# Binding the basic surface of ribosomal protein bS16

This site on bS16, a small ribosomal subunit protein from Pseudomonadota, poses a problem of mixed chemistry. Arginines and lysines crowd around exposed aromatic and aliphatic side chains, with a glutamate among them. A binder has to cover the nonpolar surface while accommodating both kinds of charge. All structures and binding outcomes here come from computation, not measurement.

Target sequence: MVTIRLARGGAKKRPFYSIVVADKRNKRDGRHIERLGYFNPVANGGEVPLQIDMERVSYWLSQGAQPSERVAHLIKSYSA

Starting minibinder, 93 residues: QKMSAKALIVMTMDSIDEYYDVKEQFAEIGDQEAAQEDDGDGDDSPLALYETILGVHAAGSAAAPQAILRRLRRRLRRFRRRLRRLRRRLRNQ

Here is the predicted structure of the unmutated complex.
């Protein structure tokens, strides 16, 4: 089963999240099939805090991928 | 004590991460009601926090307006209250 989830990286005081497609059976922070975007909650003024490739998201959803609750919230905020 | 906007955002993200970790722990122990509880869209929801953080960035200035930061602090306080109730329930399992 394929999921779309957040993978937290960056530093302890500078969190950075990648939006990734992965097999649910893989370890949570293990291999990714595809990276669809990012969320940088501490972006500086010239940086874009949230970027999502919605065309690739739509493709994976059509293939039955399940977005995590966190990803679903970000997609809703991005599309609003 | 007033926190910087970035420190407040970091605390918010840490709290959201903990919230989903707690829900995952409920699923592991079989408490599906807690694990599947609707996140909602109210002032104590993860969605409200994400929208407020994005609002801080949309302001586009070197410092976010105090009103947006007050809203983020208020929503975080309510969310952490919700999180403390969930953690207490998990502890009582």
């Amino acid at each position: 089963m394929v999921t779309i989830r957040l993978a937290r990286g960056g530093a302890k005081k500078r969190p950075f999240y990648s939006i990734v497609v992965a097999d649910k059976r893989n370890k949570r922070d293990g291999r990714h099939i595809e990276r669809l975007g990012y969320f940088n909650p501490v972006a500086n003024g010239g940086e874009v805090p949230l970027q999502i490739d919605m065309e690739r998201v739509s493709y994976w959803l059509s293939q039955g991928a399940q977005p995590s609750e966190r990803v679903a919230h970000l997609i809703k905020s991005y599309s609003a | 004590q007033k926190m910087s906007a970035k420190a407040l955002i970091v605390m918010t993200m840490d709290s959201i991460d903990e919230y989903y970790d707690v829900k995952e722990q409920f699923a592991e122990i079989g408490d599906q009601e807690a694990a599947q509880e609707d996140d909602g869209d109210g002032d104590d929801s993860p969605l409200a926090l994400y929208e407020t953080i994005l609002g801080v960035h949309a302001a586009g200035s070197a410092a976010a307006p105090q009103a947006i930061l007050r809203r983020l602090r208020r929503r975080l306080r309510r969310f952490r209250r919700r999180l403390r109730r969930l953690r207490r329930r998990l502890r009582n399992q």

The binder meets the target mainly through helices 1 and 3, plus a loop aspartate. Mutations always refer to the binder, and each mutant is built on the running best.

## Lys23Arg + Pro46Leu

Lys23 in helix 1 forms a salt bridge with target Glu69, and Pro46 in helix 3 grazes target His73. Binding is predicted to hold steady versus the running best, which stays in place. Arg23 keeps the bridge and Leu46 rests against His73, while binder Tyr20 moves its hydrogen bond from His73 to Glu69. The changes seem to amount to an even trade.

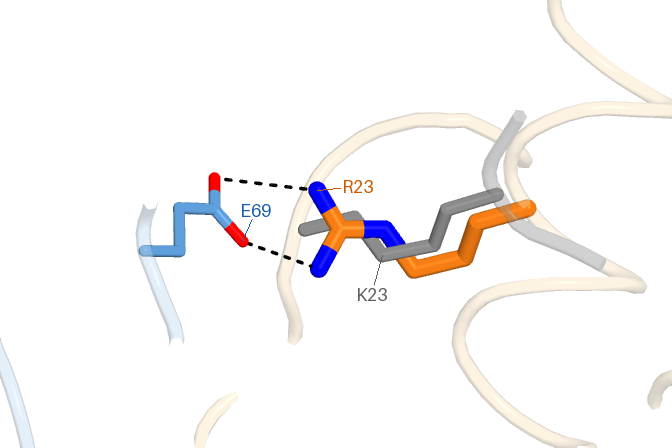
Lys23Arg beside target Glu69, with the old side chain gray, the new one orange and target residues blue. Only one of the repeated predictions is pictured each time, with dashes for its possible hydrogen bonds; the description keeps to bonds found in a majority of the models.

## Ile9Met + Val10Leu + Glu24Asp

In helix 1, Ile9 lies against target Pro41 and Val42, Val10 meets target Lys13 and Pro15, and Glu24 has no lasting contact. We'd expect this variant to bind far more weakly than the running best. No reliable complex emerges. Longer side chains at 9 and 10 may crowd the target's loops, though no mutation is isolated.

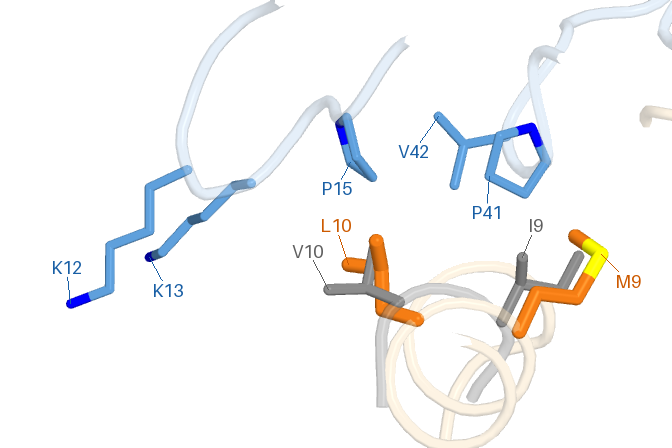
Val10Leu and Ile9Met among target Lys13, Pro15, Pro41 and Val42.

## Val10Ala + Asp21Gln + Leu47Arg

Val10 touches target Lys13 and Pro15, Asp21 brushes target Arg28, and Leu47 in helix 3 covers target His73 and Lys76. Predicted affinity increases, and this mutant becomes the running best. Ala10 retains valine's partners, and binder Met13 now reaches Pro15, suggesting that a smaller side chain lets helix 1 settle closer. Gln21 has no stable partner, and Arg47 sits near the like-charged Lys76, so their contacts explain no gain.

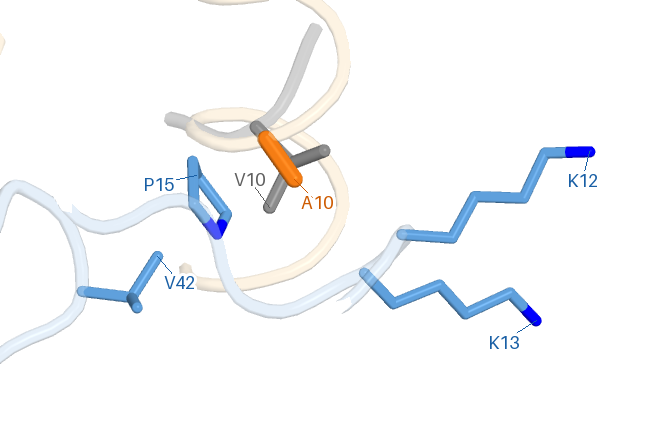
Val10Ala near target Lys12, Lys13, Pro15 and Val42.

## Tyr20Leu + Leu54Ile

Tyr20 in helix 1 lies along target Glu69 and Arg70 and hydrogen-bonds to His73, while Leu54 in helix 3 skims target Phe39 and Ser77. Modelled binding deteriorates sharply versus the running best. Leu20 hardly reaches Arg70, and Ile54 contacts His73 and Leu74. New polar contacts appear elsewhere, but binder Met13 leaves Phe39 and Lys23 loses its bridge. Either the missing tyrosine contacts or isoleucine's different branching could be responsible.

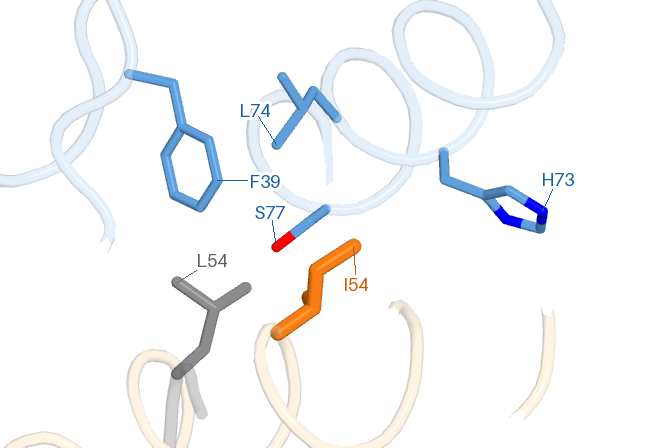
Leu54Ile with target Phe39, His73, Leu74 and Ser77.

## Asp14Asn + Tyr20Asp

Asp14 in helix 1 pairs with target Arg8, and Tyr20 contacts target Glu69, Arg70 and His73. For this variant, we'd expect stronger binding, so it takes over as the running best. Asn14 hydrogen-bonds to Arg8 and the backbone of target Lys12, and Asp20 forms a salt bridge with Arg70. Binder Ile16, Asp39 and Pro46 also gather around Arg70, while the Asp17–Arg70 and Lys23–Glu69 bridges disappear. Enclosing that arginine with carboxylates and nonpolar groups plausibly outweighs the losses.

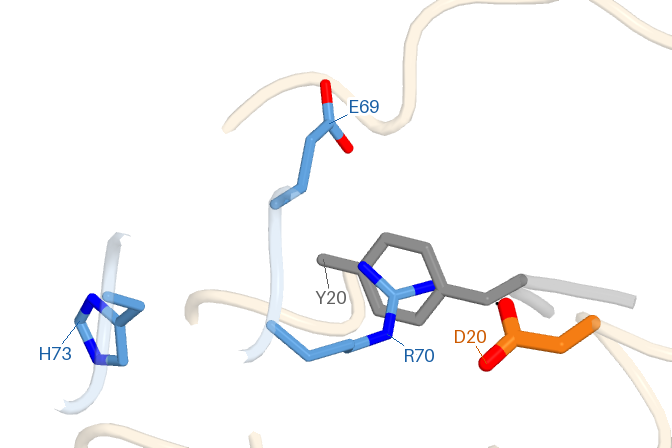
Tyr20Asp beside target Glu69, Arg70 and His73.

## Ala10Val + Asp20Tyr + Arg47Leu

Ala10 meets target Lys13 and Pro15, Asp20 bridges to target Arg70, and Arg47 lightly contacts target His73. With these starting residues restored, computed affinity decreases relative to the running best. Their original contacts return, but binder Ile16 and Asp39 release Arg70, and Asn14 loses its backbone hydrogen bond. This supports the value of the arrangement around Arg70, without separating the reversions.

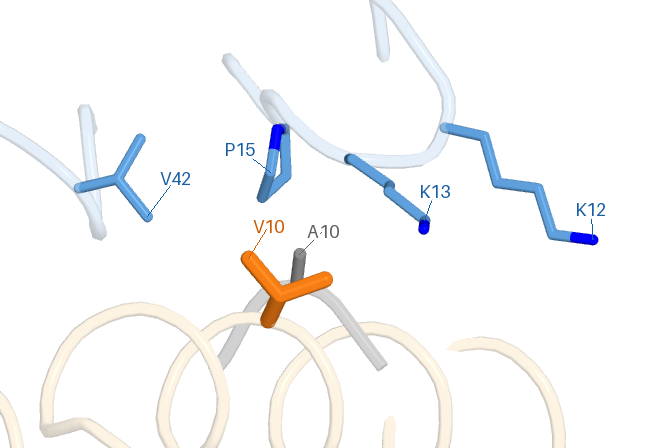
Ala10Val near target Lys12, Lys13, Pro15 and Val42.

## Asn14His + Asp20Glu + Leu54Ala

Asn14 hydrogen-bonds to target Arg8 and Lys12, Asp20 pairs with Arg70, and Leu54 rests on Phe39. Binding is predicted to deteriorate severely versus the running best. The model cannot place the binder with confidence. Glutamate keeps the charge but extends its reach, alanine removes nonpolar bulk, and histidine changes the hydrogen-bonding geometry; any could matter.

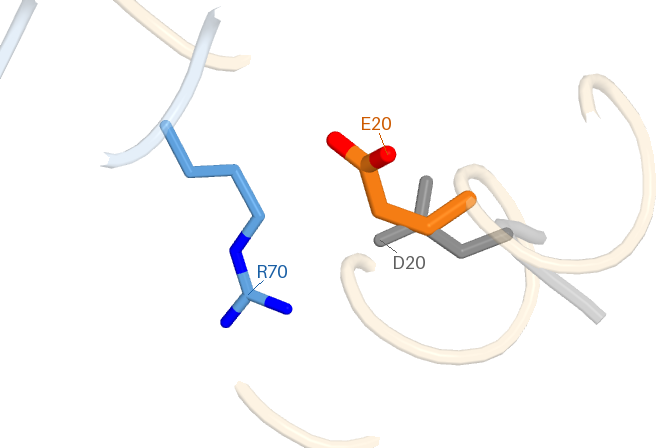
Asp20Glu next to target Arg70.

## Glu24Ala + Glu51Asp + Ile53Gln

Glu24 now forms a salt bridge with target Arg28. In helix 3, Glu51 grazes target His73, and Ile53 brushes target Phe39 and Pro41. We'd expect binding to be much weaker than the running best's. There is no dependable bound structure. The lost bridge may count, or glutamine may disturb the binder's own packing, but these peripheral contacts leave the size of the drop unexplained.

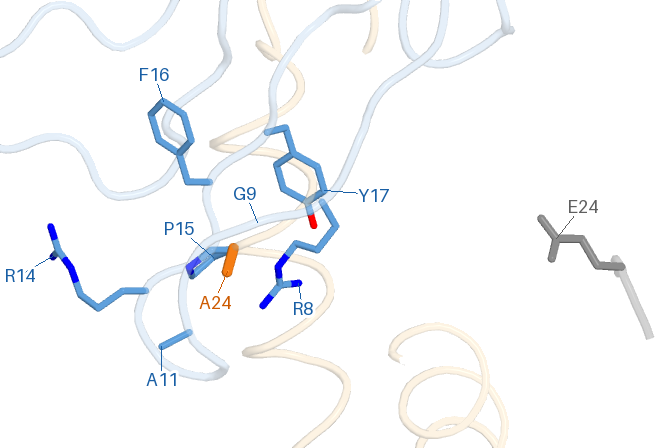
Glu24Ala overlaid on the earlier design's pose, with target residues including Arg8, Arg14, Pro15 and Tyr17.

## Asn14Trp + His57Leu

Asn14 bonds to target Arg8 and Lys12. His57 in helix 3 hydrogen-bonds to the backbone of target Pro41 and touches Ala43 and Pro49. Predicted affinity roughly matches the running best, which is retained. Trp14 lies against Arg8 and Lys12 and keeps the Lys12 backbone bond, Leu57 covers Phe39 and Pro41, and binder Arg47 pairs with Glu69. Nonpolar contact appears able to replace some hydrogen bonding here, although opposing effects could be cancelling.

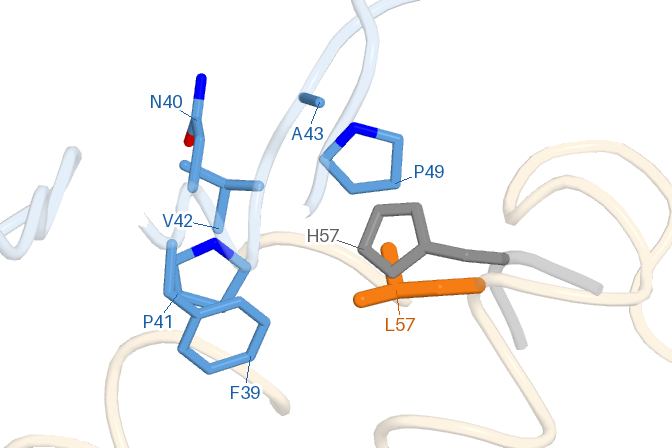
His57Leu among target Phe39, Pro41, Val42, Ala43 and Pro49.

## Asp20Gly + Tyr50Arg + Leu54Val

Asp20 pairs with target Arg70, Tyr50 in helix 3 lies across Arg70, His73 and Leu74, and Leu54 contacts Phe39. Computed binding falls far below that of the running best. No convincing complex forms in the model. Likely liabilities include removing Arg70's partner, placing another positive charge beside it, and shortening the side chain over Phe39.

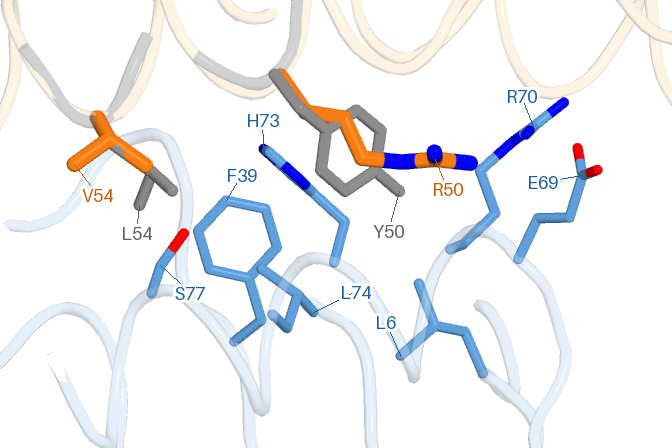
Tyr50Arg and Leu54Val overlaid on the earlier design's pose, near target Phe39, Arg70, His73 and Leu74.

## Tyr50Leu + His57Ile + Ser61Gly

Tyr50 contacts target Arg70, His73 and Leu74, His57 meets target Pro41, Ala43 and Pro49, and Ser61 sits in a loop without a regular partner. For this variant, we'd expect stronger binding, making it the new running best. Leu50 keeps tyrosine's partners and adds Phe39, Ile57 covers Phe39, Pro41 and Pro49, and Gly61 remains uninvolved. Binder Arg47 bridges to Glu69, and Glu51 hydrogen-bonds to His73. An aliphatic face on helix 3 probably fits the Phe39 patch more closely.

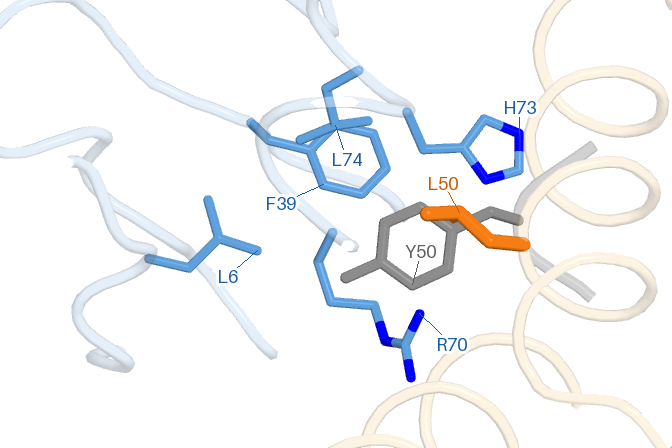
Tyr50Leu with target Leu6, Phe39, Arg70, His73 and Leu74.

## Asp20Leu + Pro65Ala

Asp20 both leans on target Arg70 and pairs with its charge, while Pro65 lies in a loop with no consistent target contact. Modelled affinity decreases greatly relative to the running best. The binder's position becomes uncertain. Leucine cannot make the salt bridge, which is the likelier cause, though losing proline could alter the loop.

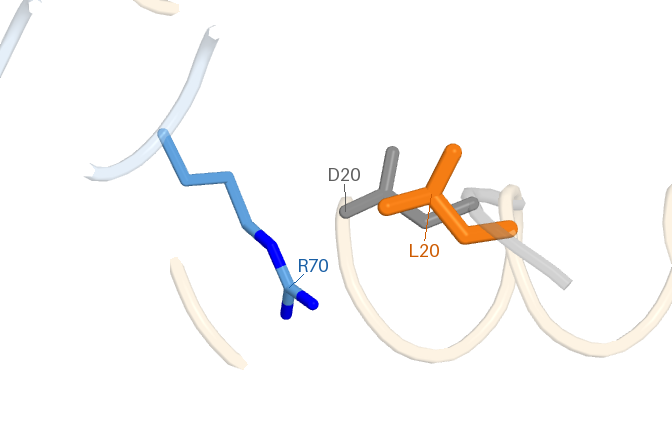
Asp20Leu next to target Arg70.

## Asn14Asp + Leu50Tyr

Asn14 bonds to target Arg8 and the Lys12 backbone, and Leu50 touches target Phe39, Arg70, His73 and Leu74. Binding is predicted to deteriorate markedly versus the running best. Asp14 regains its Arg8 bridge and bonds to the Lys13 backbone. Tyr50 bonds to the Arg70 backbone but misses Phe39 and Leu74, and binder Pro46 and Glu51 lose their contacts. The new polar interactions apparently cannot compensate for poorer packing, though either reversion may contribute.

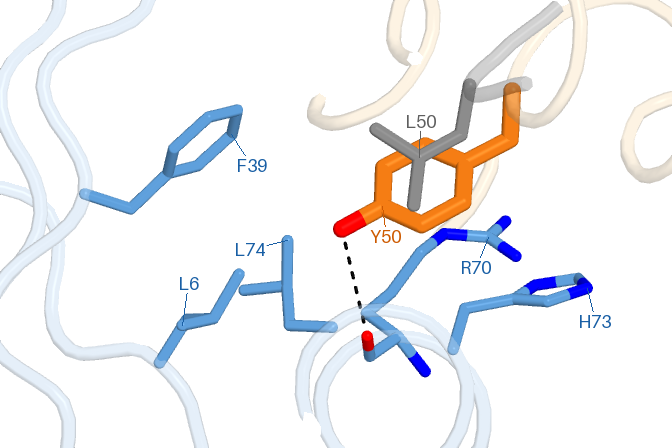
Leu50Tyr with target Leu6, Phe39, Arg70, His73 and Leu74.

## Ala10Gly + Arg47Gly

Ala10 sits against target Lys13 and Pro15, and Arg47 pairs with target Glu69. We'd expect this variant to bind more weakly than the running best. Gly10 only skims Pro15, and Gly47 hardly meets Arg70 and His73. Binder Leu50 leaves Arg70, and Asp38 approaches the like-charged Glu69. Glycine probably costs helix stability as well as these side-chain contacts.

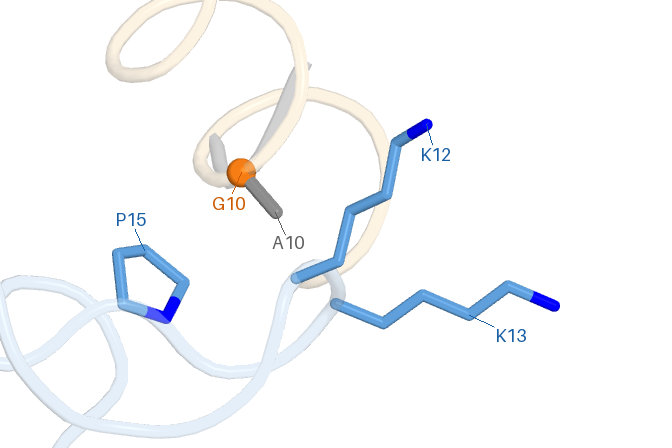
Ala10Gly beside target Lys12, Lys13 and Pro15.

## Arg47Leu + Leu54Arg

Arg47 bridges to target Glu69, and Leu54 covers target Phe39 and Leu74. Predicted affinity drops steeply relative to the running best. Leu47 lies against Glu69, Arg70 and His73, while Arg54 keeps leucine's partners and hydrogen-bonds to Ser77. Binder Met13 loses Phe39, and Pro46 loses Arg70. The likely costs are a broken salt bridge and a charge pushed into a nonpolar patch.

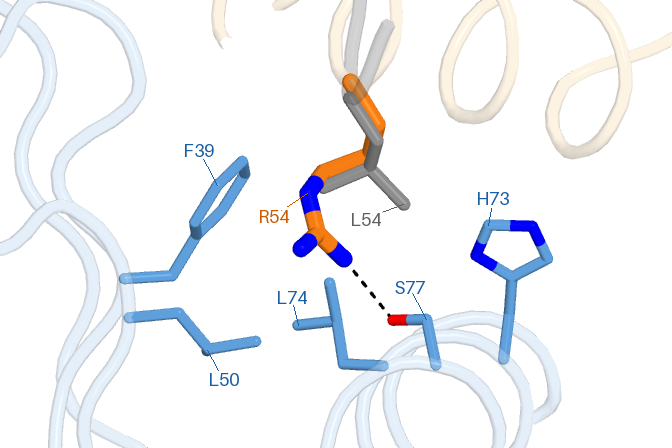
Leu54Arg among target Phe39, Leu50, His73, Leu74 and Ser77.

## Lys6Phe + Ile16Asp + Pro46Tyr

Lys6 in helix 1 touches target Val42 and hydrogen-bonds to the Val42 and Ala43 backbone. Ile16 and Pro46 both rest against target Arg70. Computed binding deteriorates drastically versus the running best. No trustworthy arrangement is found. Phenylalanine cannot donate lysine's hydrogen bonds, and the other mutations may disrupt the snug nonpolar contact around Arg70, despite aspartate's complementary charge.

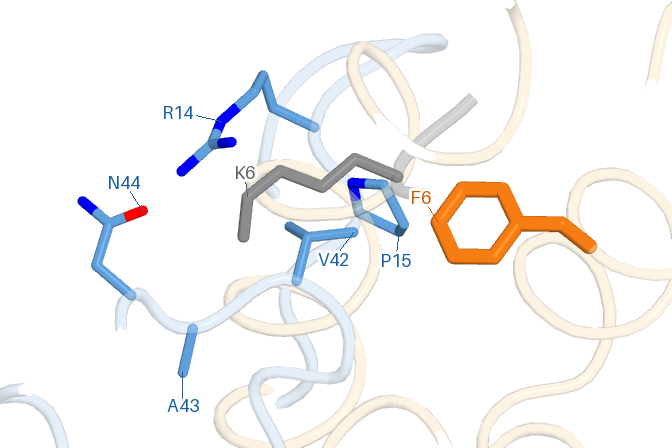
Lys6Phe overlaid on the earlier design's pose, near target Val42, Ala43 and Asn44.

## Met13Leu + Asp39Glu

Met13 in helix 1 spans target Tyr17, Phe39 and Pro41, and Asp39 in the loop pairs with target Arg70 close to Glu69. We'd expect binding on par with the running best, which stays unchanged. Leu13 keeps Tyr17 and Pro41 but misses Phe39, binder Ile9 loses Val42, and Glu39 preserves the bridge. Both positions seem tolerant of a conservative change.

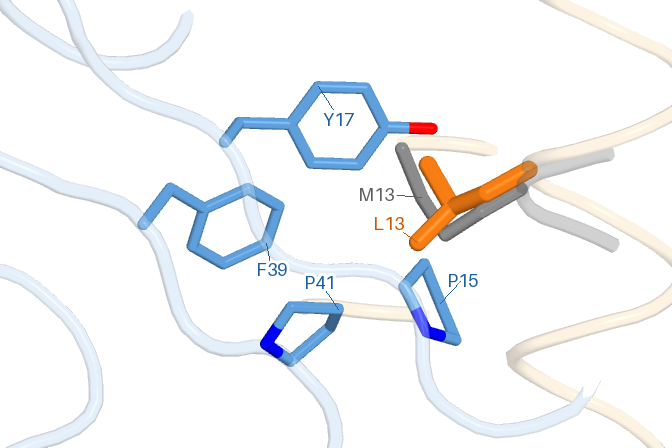
Met13Leu with target Pro15, Tyr17, Phe39 and Pro41.

## Lys6Trp + Asp20Ser + Ile57Arg

Lys6 bonds to the backbone of target Val42 and Ala43, Asp20 pairs with Arg70, and Ile57 covers Phe39, Pro41 and Pro49. Predicted affinity is far lower than that of the running best. The model gives no credible complex. Each mutation plausibly hurts, by removing lysine's amine, neutralizing Arg70's partner or putting charge on nonpolar rings.

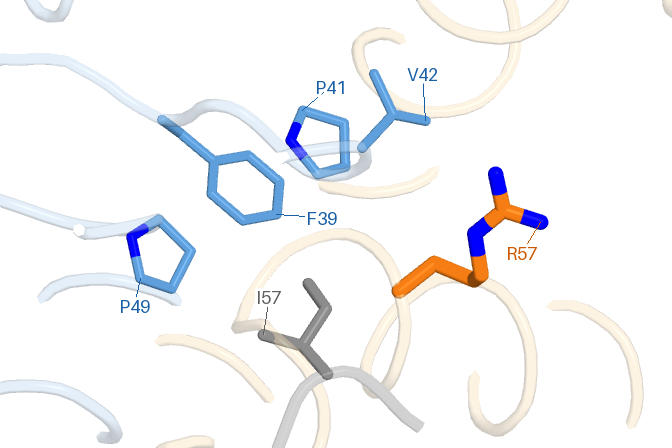
Ile57Arg overlaid on the earlier design's pose, near target Phe39, Pro41, Val42 and Pro49.

## What bS16 asks of a binder

The best design overall carries Val10Ala + Asp14Asn + Tyr20Asp + Asp21Gln + Leu47Arg + Tyr50Leu + His57Ile + Ser61Gly. Its modelled interface is confident, and it is predicted to bind far better than the start.

Final sequence: QKMSAKALIAMTMNSIDEYDQVKEQFAEIGDQEAAQEDDGDGDDSPRALLETILGVIAAGGAAAPQAILRRLRRRLRRFRRRLRRLRRRLRNQ

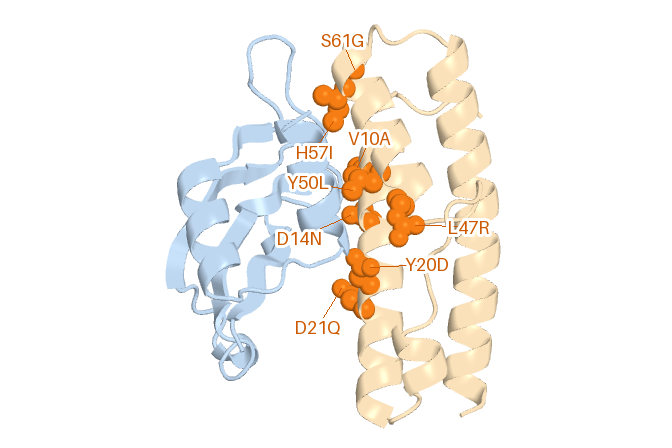
The final complex, with the target pale blue, the binder pale orange and side chains that differ from the start as orange spheres.

The predictions favor an aliphatic center, although mutations always come in groups and individual preferences remain inferences. Binder Leu50, Leu54 and Ile57 cover the patch around target Phe39, Pro41, Pro49 and Leu74. Ile9 and methionine or leucine at 13 extend that cover to target Val42 and Tyr17. Alanine seems the best fit at 10, against target Lys13 and Pro15.

Around this center, the predictions favor precisely placed polar groups. Target Arg70 takes Asp20 and an acid at 39, flanked by Ile16 and Pro46. Binder Arg47 pairs with target Glu69, Glu51 bonds to His73, and Lys6 reaches the Val42 and Ala43 backbone. Asp17 engages target Arg8 and Tyr17, while a neutral donor at 14, asparagine or possibly tryptophan, bonds to the Lys12 backbone.

The changes to avoid are those that recur in mutants predicted to bind less well: replacing Asp20 or Leu54, putting arginine at 50, 54 or 57, placing an aromatic ring at 6, and making position 10 larger or smaller than alanine.